# Side-chain replacements in a minibinder for ribosomal protein uS4

The target is small ribosomal subunit protein uS4 from Pseudomonadota.

Target sequence: MLSDYGKQLREKQKLRRIYGVLERQFENYYAEAARHKGSTGEDLLKLLESRLDNVVYRMGFGISRAESRQLVRHNAVLINGKRVNIPSCQVRPSDVIEIATPAREQLRIKAALEAAAQRGIPEWLDVDVKVMKGTFKNVPDRSDLPAEINESLVVALYSK

Starting minibinder: LSDARLRELLAFMQKVIDEVERARAERRASGDGDDDLYDEDDDEDFLDAARNYMAWLRRLLAQ

Every structure and every change in binding described here comes from prediction, not measurement.

## The binder's second helix

The first design carries A50Y and scores below the starting sequence. Binder Ala50 only grazes the target's Ile63, and with tyrosine there, the model cannot place the binder reliably. A plausible reading is that the site has too little room for an aromatic ring. The starting sequence remains the working design.

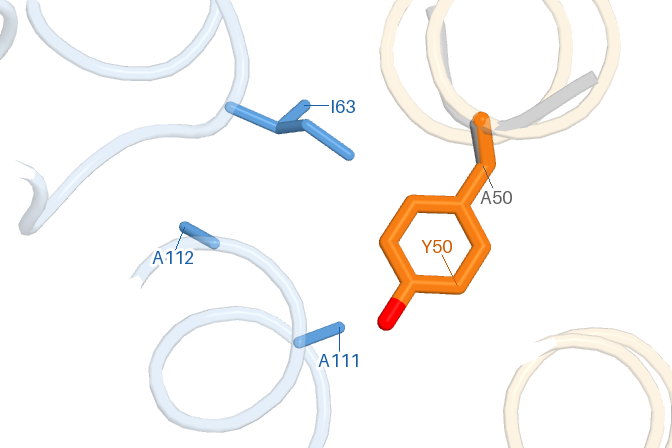
A50Y laid onto the earlier pose, with the old side chain in gray, the new one in orange and target Ile63, Ala111 and Ala112 in blue. Throughout, dashed lines are the polar contacts of just the one model drawn; the description keeps to bonds found in a majority of the models.

Y53F is predicted to stabilize the complex. Binder Tyr53 rests against the target's Ala115 and Gln118, and phenylalanine keeps both contacts while also reaching Glu114. The replacement removes only a hydroxyl group, which suggests that a plain nonpolar ring settles more easily against this target helix. Phe53 enters the working design.

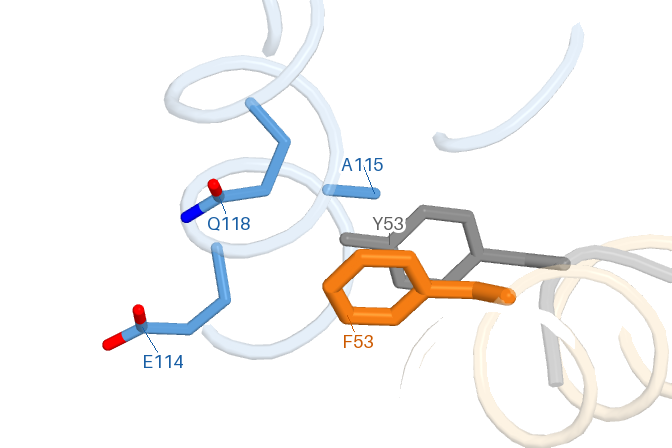
Y53F beside target Glu114, Ala115 and Gln118.

## Around the target's Gln70 and Arg108

D42E/D43E/F53S scores far below the working design. Before the change, binder Asp42 lies against target Gln70, Asp43 forms a salt bridge with target Arg108, and Phe53 covers target Ala115 and its neighbors. The variant has no dependable pose. Lengthening the acids and removing the ring could each do harm, but their effects cannot be separated here.

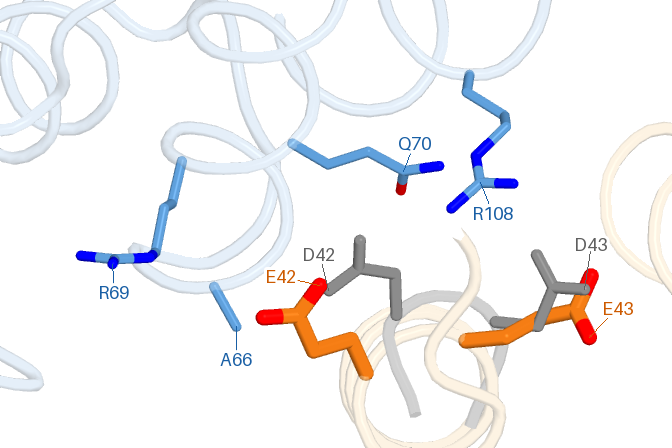
D42E and D43E laid onto the earlier pose, near target Ala66, Arg69, Gln70 and Arg108.

The calculation strongly disfavors D42F/D43W/D45M. Three binder aspartates, which meet the target's Gln70, Arg108 and Ala66 respectively, give way to bulky, largely nonpolar residues, and no trustworthy arrangement emerges. Tryptophan cannot form the salt bridge to Arg108, and crowding may add to the cost.

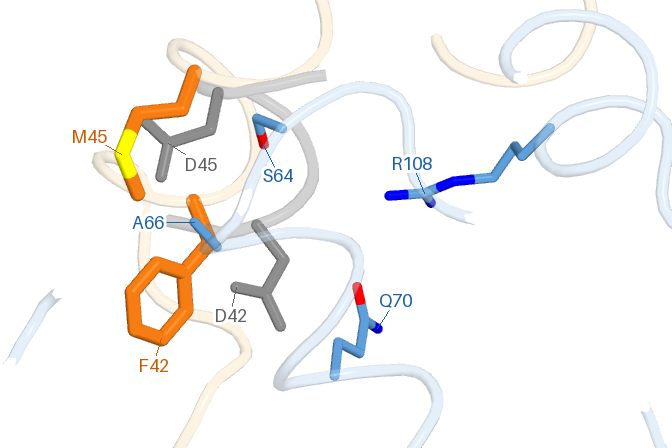
D42F and D45M laid onto the earlier pose, among target Ser64, Ala66, Gln70 and Arg108.

D42V is computed to be highly favorable. Where binder Asp42 meets only the target's Gln70, valine nestles against Ala66, Glu67 and Gln70, although binder Asp45 loses its contact with Ala66. A compact nonpolar group probably suits the alanine and the aliphatic parts of its neighbors, and it also removes a negative charge near Glu67. Val42 is carried forward.

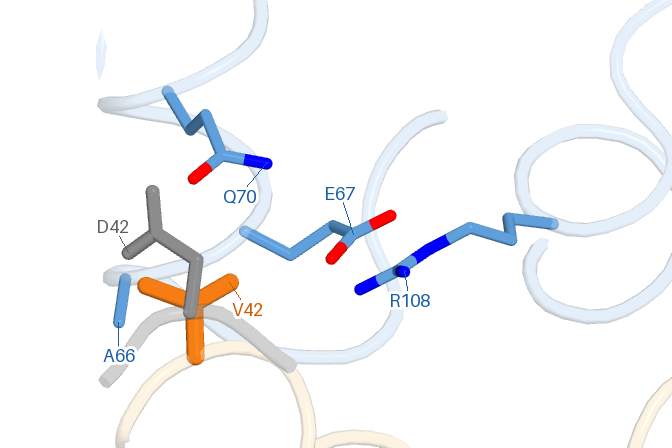
D42V with target Ala66, Glu67, Gln70 and Arg108.

L37M/V42D/F53Y is much less likely to bind, by the model. Binder Met37 keeps the leucine's contacts with target His74, including a backbone hydrogen bond. Asp42 forms hydrogen bonds with target Gln70 and Arg108 but gives up Ala66 and Glu67, while Tyr53 loses target Glu114. The design reverses both earlier gains, which probably explains the drop, and the new hydrogen bonds do not make up for it.

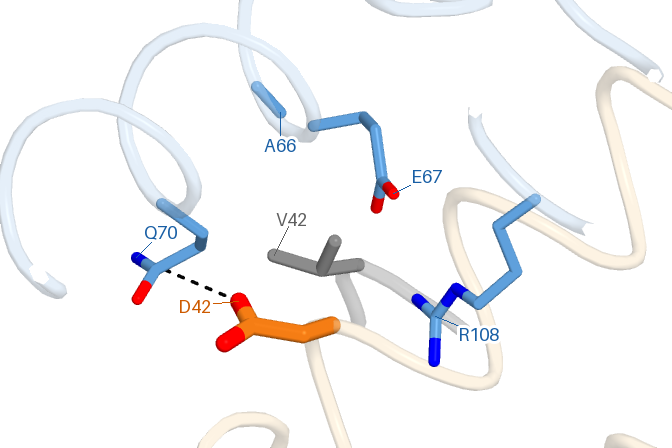
V42D with target Ala66, Glu67, Gln70 and Arg108.

L37A/F46M/F53Y is predicted to destabilize the complex greatly. In the working design, binder Leu37 leans on target His74, and Phe46 lies against target Ile63 and Arg108. With these side chains reduced and the hydroxyl restored at binder position 53, the binder's placement becomes uncertain. Lost nonpolar surface is a reasonable explanation, though no one replacement can be blamed.

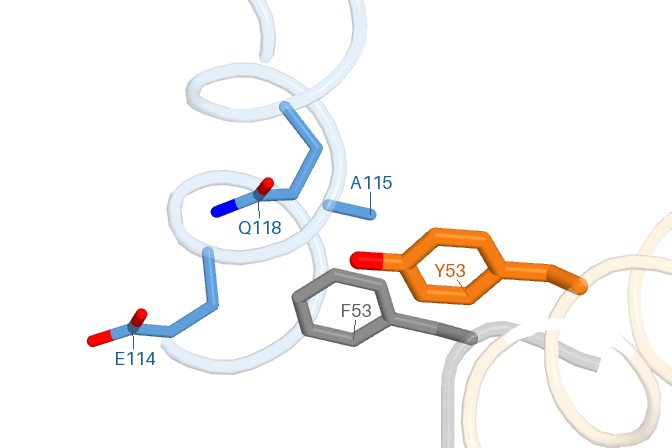
F53Y near target Glu114, Ala115 and Gln118.

D43A scores far below the working design. The salt bridge from binder Asp43 to target Arg108 disappears, and alanine finds no lasting partner. Nearby, binder Val42 slips off target Ala66 and Glu67, which are taken up by binder Asp45 and Phe46, and Asp45 gains a hydrogen bond to target Ser64. The aspartate thus appears both to pair a charge and to hold this stretch in position, so it stays.

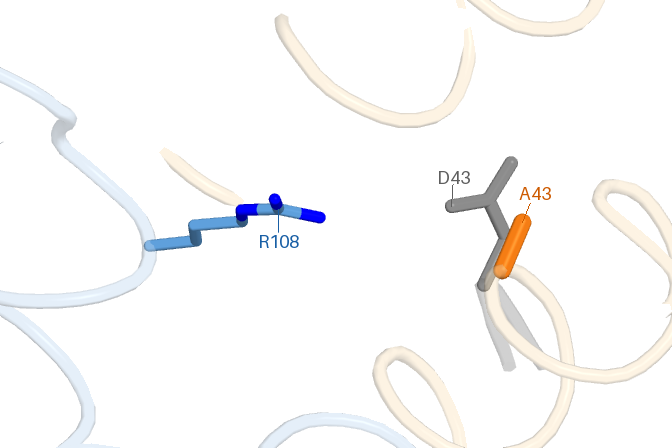
D43A opposite target Arg108.

## Across both binder helices

The calculation favors M13F/Y38E/A49I. Binder Phe13 retains the methionine's contact with target Ala111 and adds Glu114, while Ile49 extends the alanine's reach from target Ile63 to Ser64. Binder Tyr38 only brushes target Gln70 and His74, and its glutamate successor has no consistent partner in this model.

Elsewhere, binder Val16 gains target Arg108, and binder Asp39 forms a hydrogen bond with target Gln70. Binder Phe12 and Phe53 both leave Glu114, and Leu37 loses its backbone hydrogen bond to His74. Fuller nonpolar packing may account for the net gain, but the credit belongs to the set, and all three replacements are kept.

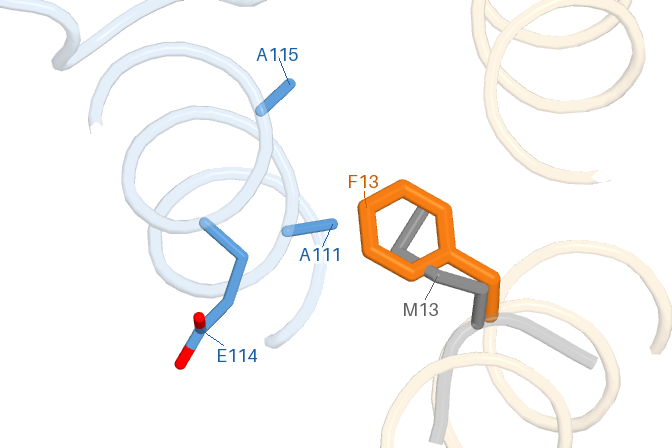
M13F beside target Ala111, Glu114 and Ala115.

E19Q/D39A/D45E scores above that design. Binder Gln19 skims target Leu107 much as the glutamate does, Ala39 gives up the hydrogen bond to target Gln70, and the longer Glu45 makes firmer contact with target Ser64. Binder Lys15 also comes to rest on Leu107, while binder Val42, Phe46 and Ile49 each lose some contact. These shifts do not clearly explain the improvement, though shedding negative charge from a very acidic binder may help. This becomes the working design.

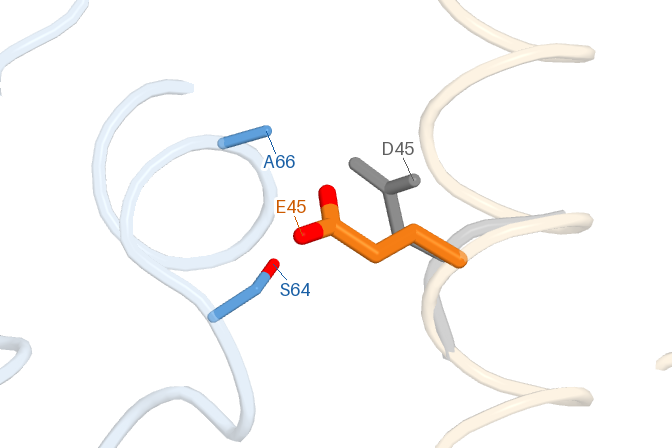
D45E beside target Ser64 and Ala66.

F13K/V16F/F53W is computed to be highly unfavorable. Binder Phe13 and Val16 converge on target Ala111, and Phe53 sits over target Ala115. The variant puts a charge and two larger side chains into this region, and the model no longer settles on a pose. Target alanines let a binder helix come close, so extra bulk or a buried charge may be hard to accommodate.

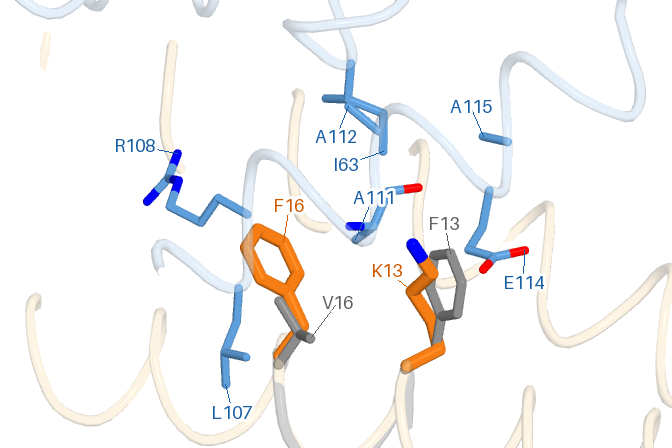
V16F and F13K laid onto the earlier pose, near target Leu107, Arg108, Ala111, Glu114 and Ala115.

E45T leaves predicted binding about the same. The shorter threonine only just reaches target Ser64, against which binder Glu45 rests. A salt bridge that the working design now makes between binder Glu38 and target Arg73 also disappears. Neither interaction seems decisive, and Glu45 is retained.

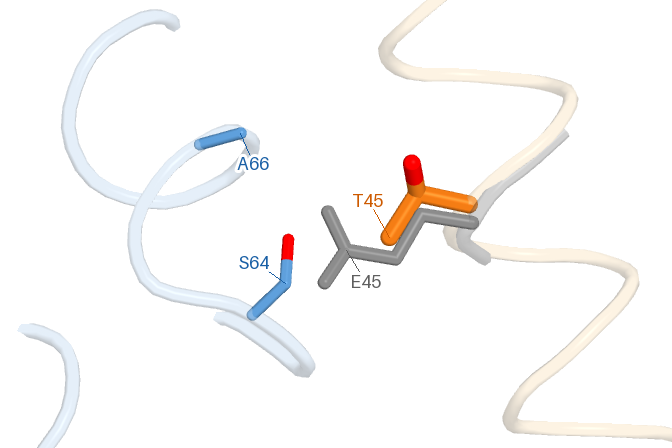
E45T beside target Ser64 and Ala66.

By the model, F12I/F53L/W56Q is less likely to bind. Binder Ile12 meets target Glu114 instead of Lys110 and Ala111, which the phenylalanine covers. Leu53 keeps target Ala115 but loses Gln118, and Gln56 fails to hold the tryptophan's contact with that same glutamine. Binder Phe13 spreads onto Ala115, yet the three smaller side chains together seem to cover the target helix less well than the rings do.

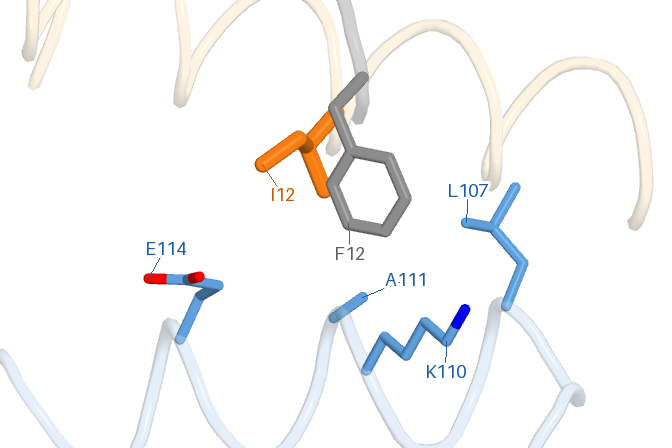
F12I among target Leu107, Lys110, Ala111 and Glu114.

## The binder's first helix

L9Y is strongly disfavored by the calculation. Both leucine and tyrosine at this binder position touch target Glu114, but with tyrosine the binder shifts, and its distant Glu38 loses the salt bridge to target Arg73. Since E45T loses that bridge without a clear penalty, the displacement, perhaps forced by the larger ring, is the likelier cause. Leu9 stays.

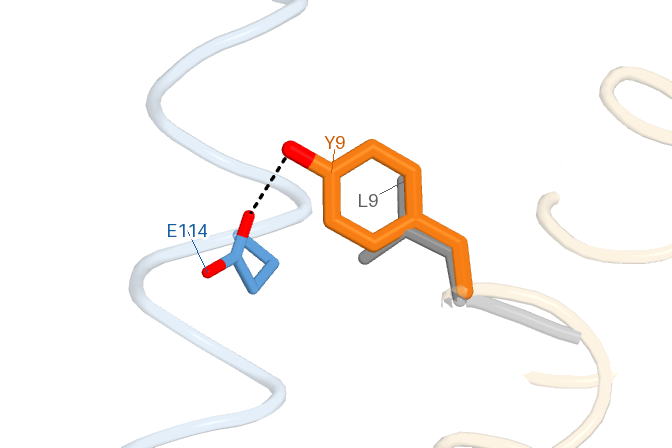
L9Y next to target Glu114.

F12Y/K15Q/F53Y is predicted to destabilize the complex by a wide margin. Binder Tyr12 and Tyr53 keep the phenylalanine contacts and add hydrogen bonds to the target backbone at Leu107 and Glu114, respectively. Tyr12 also lies against Leu107, as does binder Gln15 in place of lysine, while the Glu38 bridge to target Arg73 is lost. The contacts alone do not explain so large a drop. Burying hydroxyls may cost more than their hydrogen bonds return, consistent with the earlier preference for Phe53.

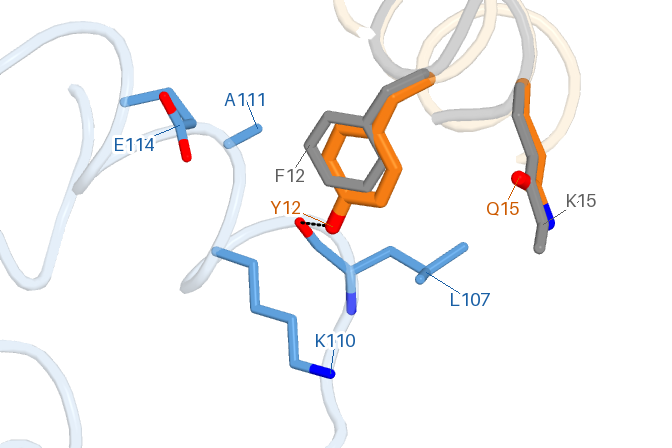
F12Y and K15Q with target Leu107, Lys110, Ala111 and Glu114.

Q19M scores about level with the working design. Binder Gln19 has only a glancing contact with target Leu107, whereas methionine lies against both Leu107 and Arg108. Binder Val42 and Phe46 pick up target Gln70 and Glu67, respectively, but binder Lys15 loses Leu107. The gains and the loss may offset one another, and Gln19 remains.

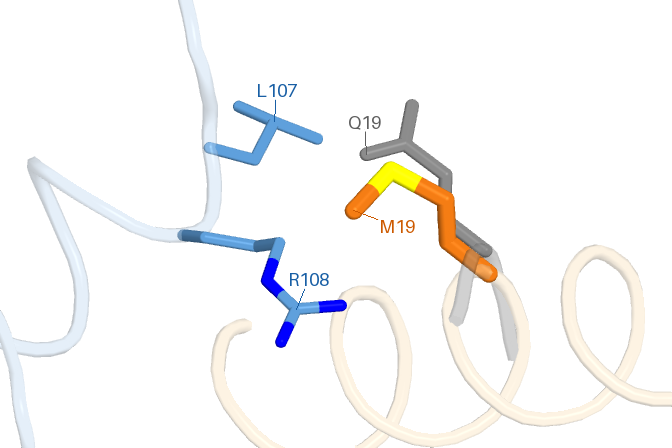
Q19M beside target Leu107 and Arg108.

## The second helix at target Gln118 and Arg108

W56Y is computed to be roughly neutral. Binder Trp56 rests on target Gln118, which the smaller tyrosine scarcely reaches. Close contact from this position therefore seems to contribute little, at least when an aromatic ring remains. The working design keeps its tryptophan.

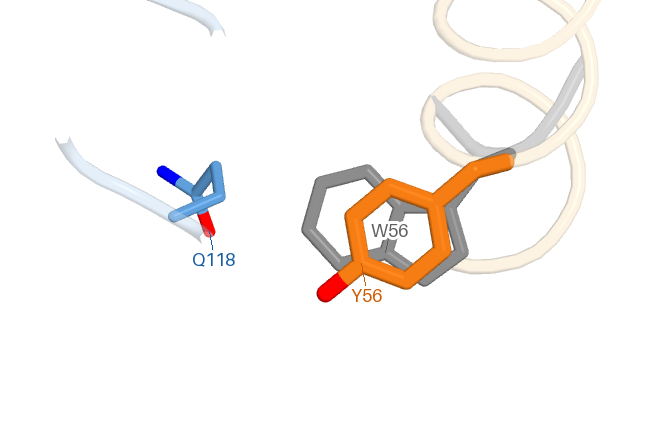
W56Y near target Gln118.

D43E is disfavored by the calculation. Despite carrying the same charge as binder Asp43, glutamate makes only faint contact with target Arg108 and no salt bridge. Binder Val42 gains target Gln70, and the Glu38 bridge to target Arg73 is lost. Taken with D43A, this suggests that the site needs both a negative charge and the short reach of aspartate.

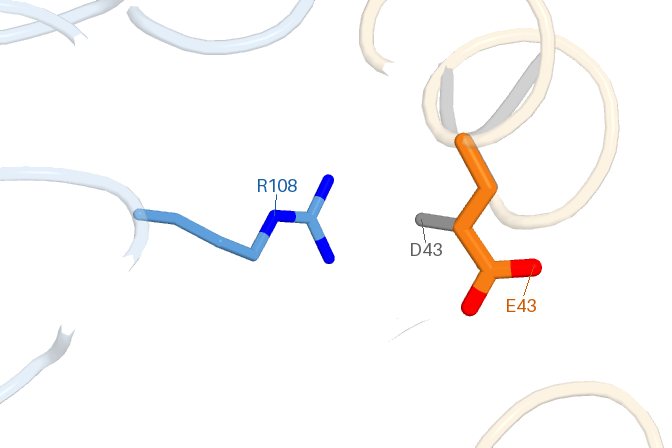
D43E opposite target Arg108.

## What the target asks of a binder

The best design overall combines Y53F, D42V, M13F/Y38E/A49I and E19Q/D39A/D45E. It scores far above the starting sequence, and its interface is predicted with confidence.

Final sequence: LSDARLRELLAFFQKVIDQVERARAERRASGDGDDDLEAEDVDEEFLDIARNFMAWLRRLLAQ

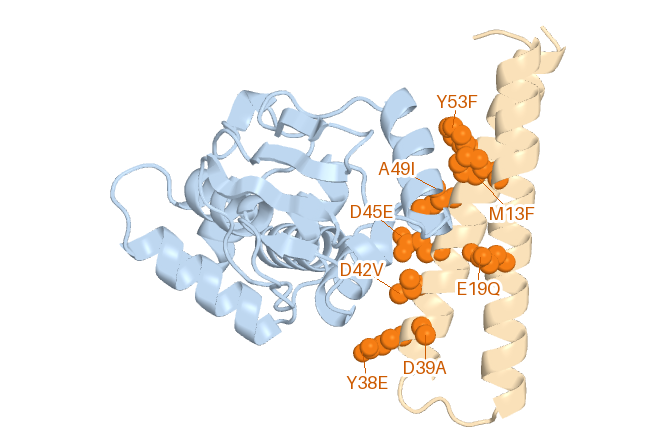
The final complex, with the target in pale blue, the binder in pale orange and the side chains that differ from the start as orange spheres.

The predictions favor close nonpolar packing along the target helix from Leu107 to Gln118. Binder Leu9, Phe12, Phe13, Val16, Val20 and Phe53 supply it, and position 53 does better with phenylalanine than with tyrosine. Binder Phe46 and Ile49 cover target Ile63, although neither is tested alone.

The clearest single preferences lie side by side on the binder: a compact nonpolar valine at position 42, against target Ala66 and Glu67, and an aspartate at position 43, paired with target Arg108. Binder positions 19, 45 and 56 tolerate the single replacements tried, and the salt bridge to target Arg73 appears dispensable.

The calculations argue against tyrosine at binder positions 9 and 50, a return to aspartate at 42, and removing or lengthening the acid at 43. Combinations that crowd the target's Ala111 and Ala115, or strip away the rings covering them, also fare poorly. At this site, predicted binding seems to depend more on side chains of the right size and polarity than on added hydrogen bonds.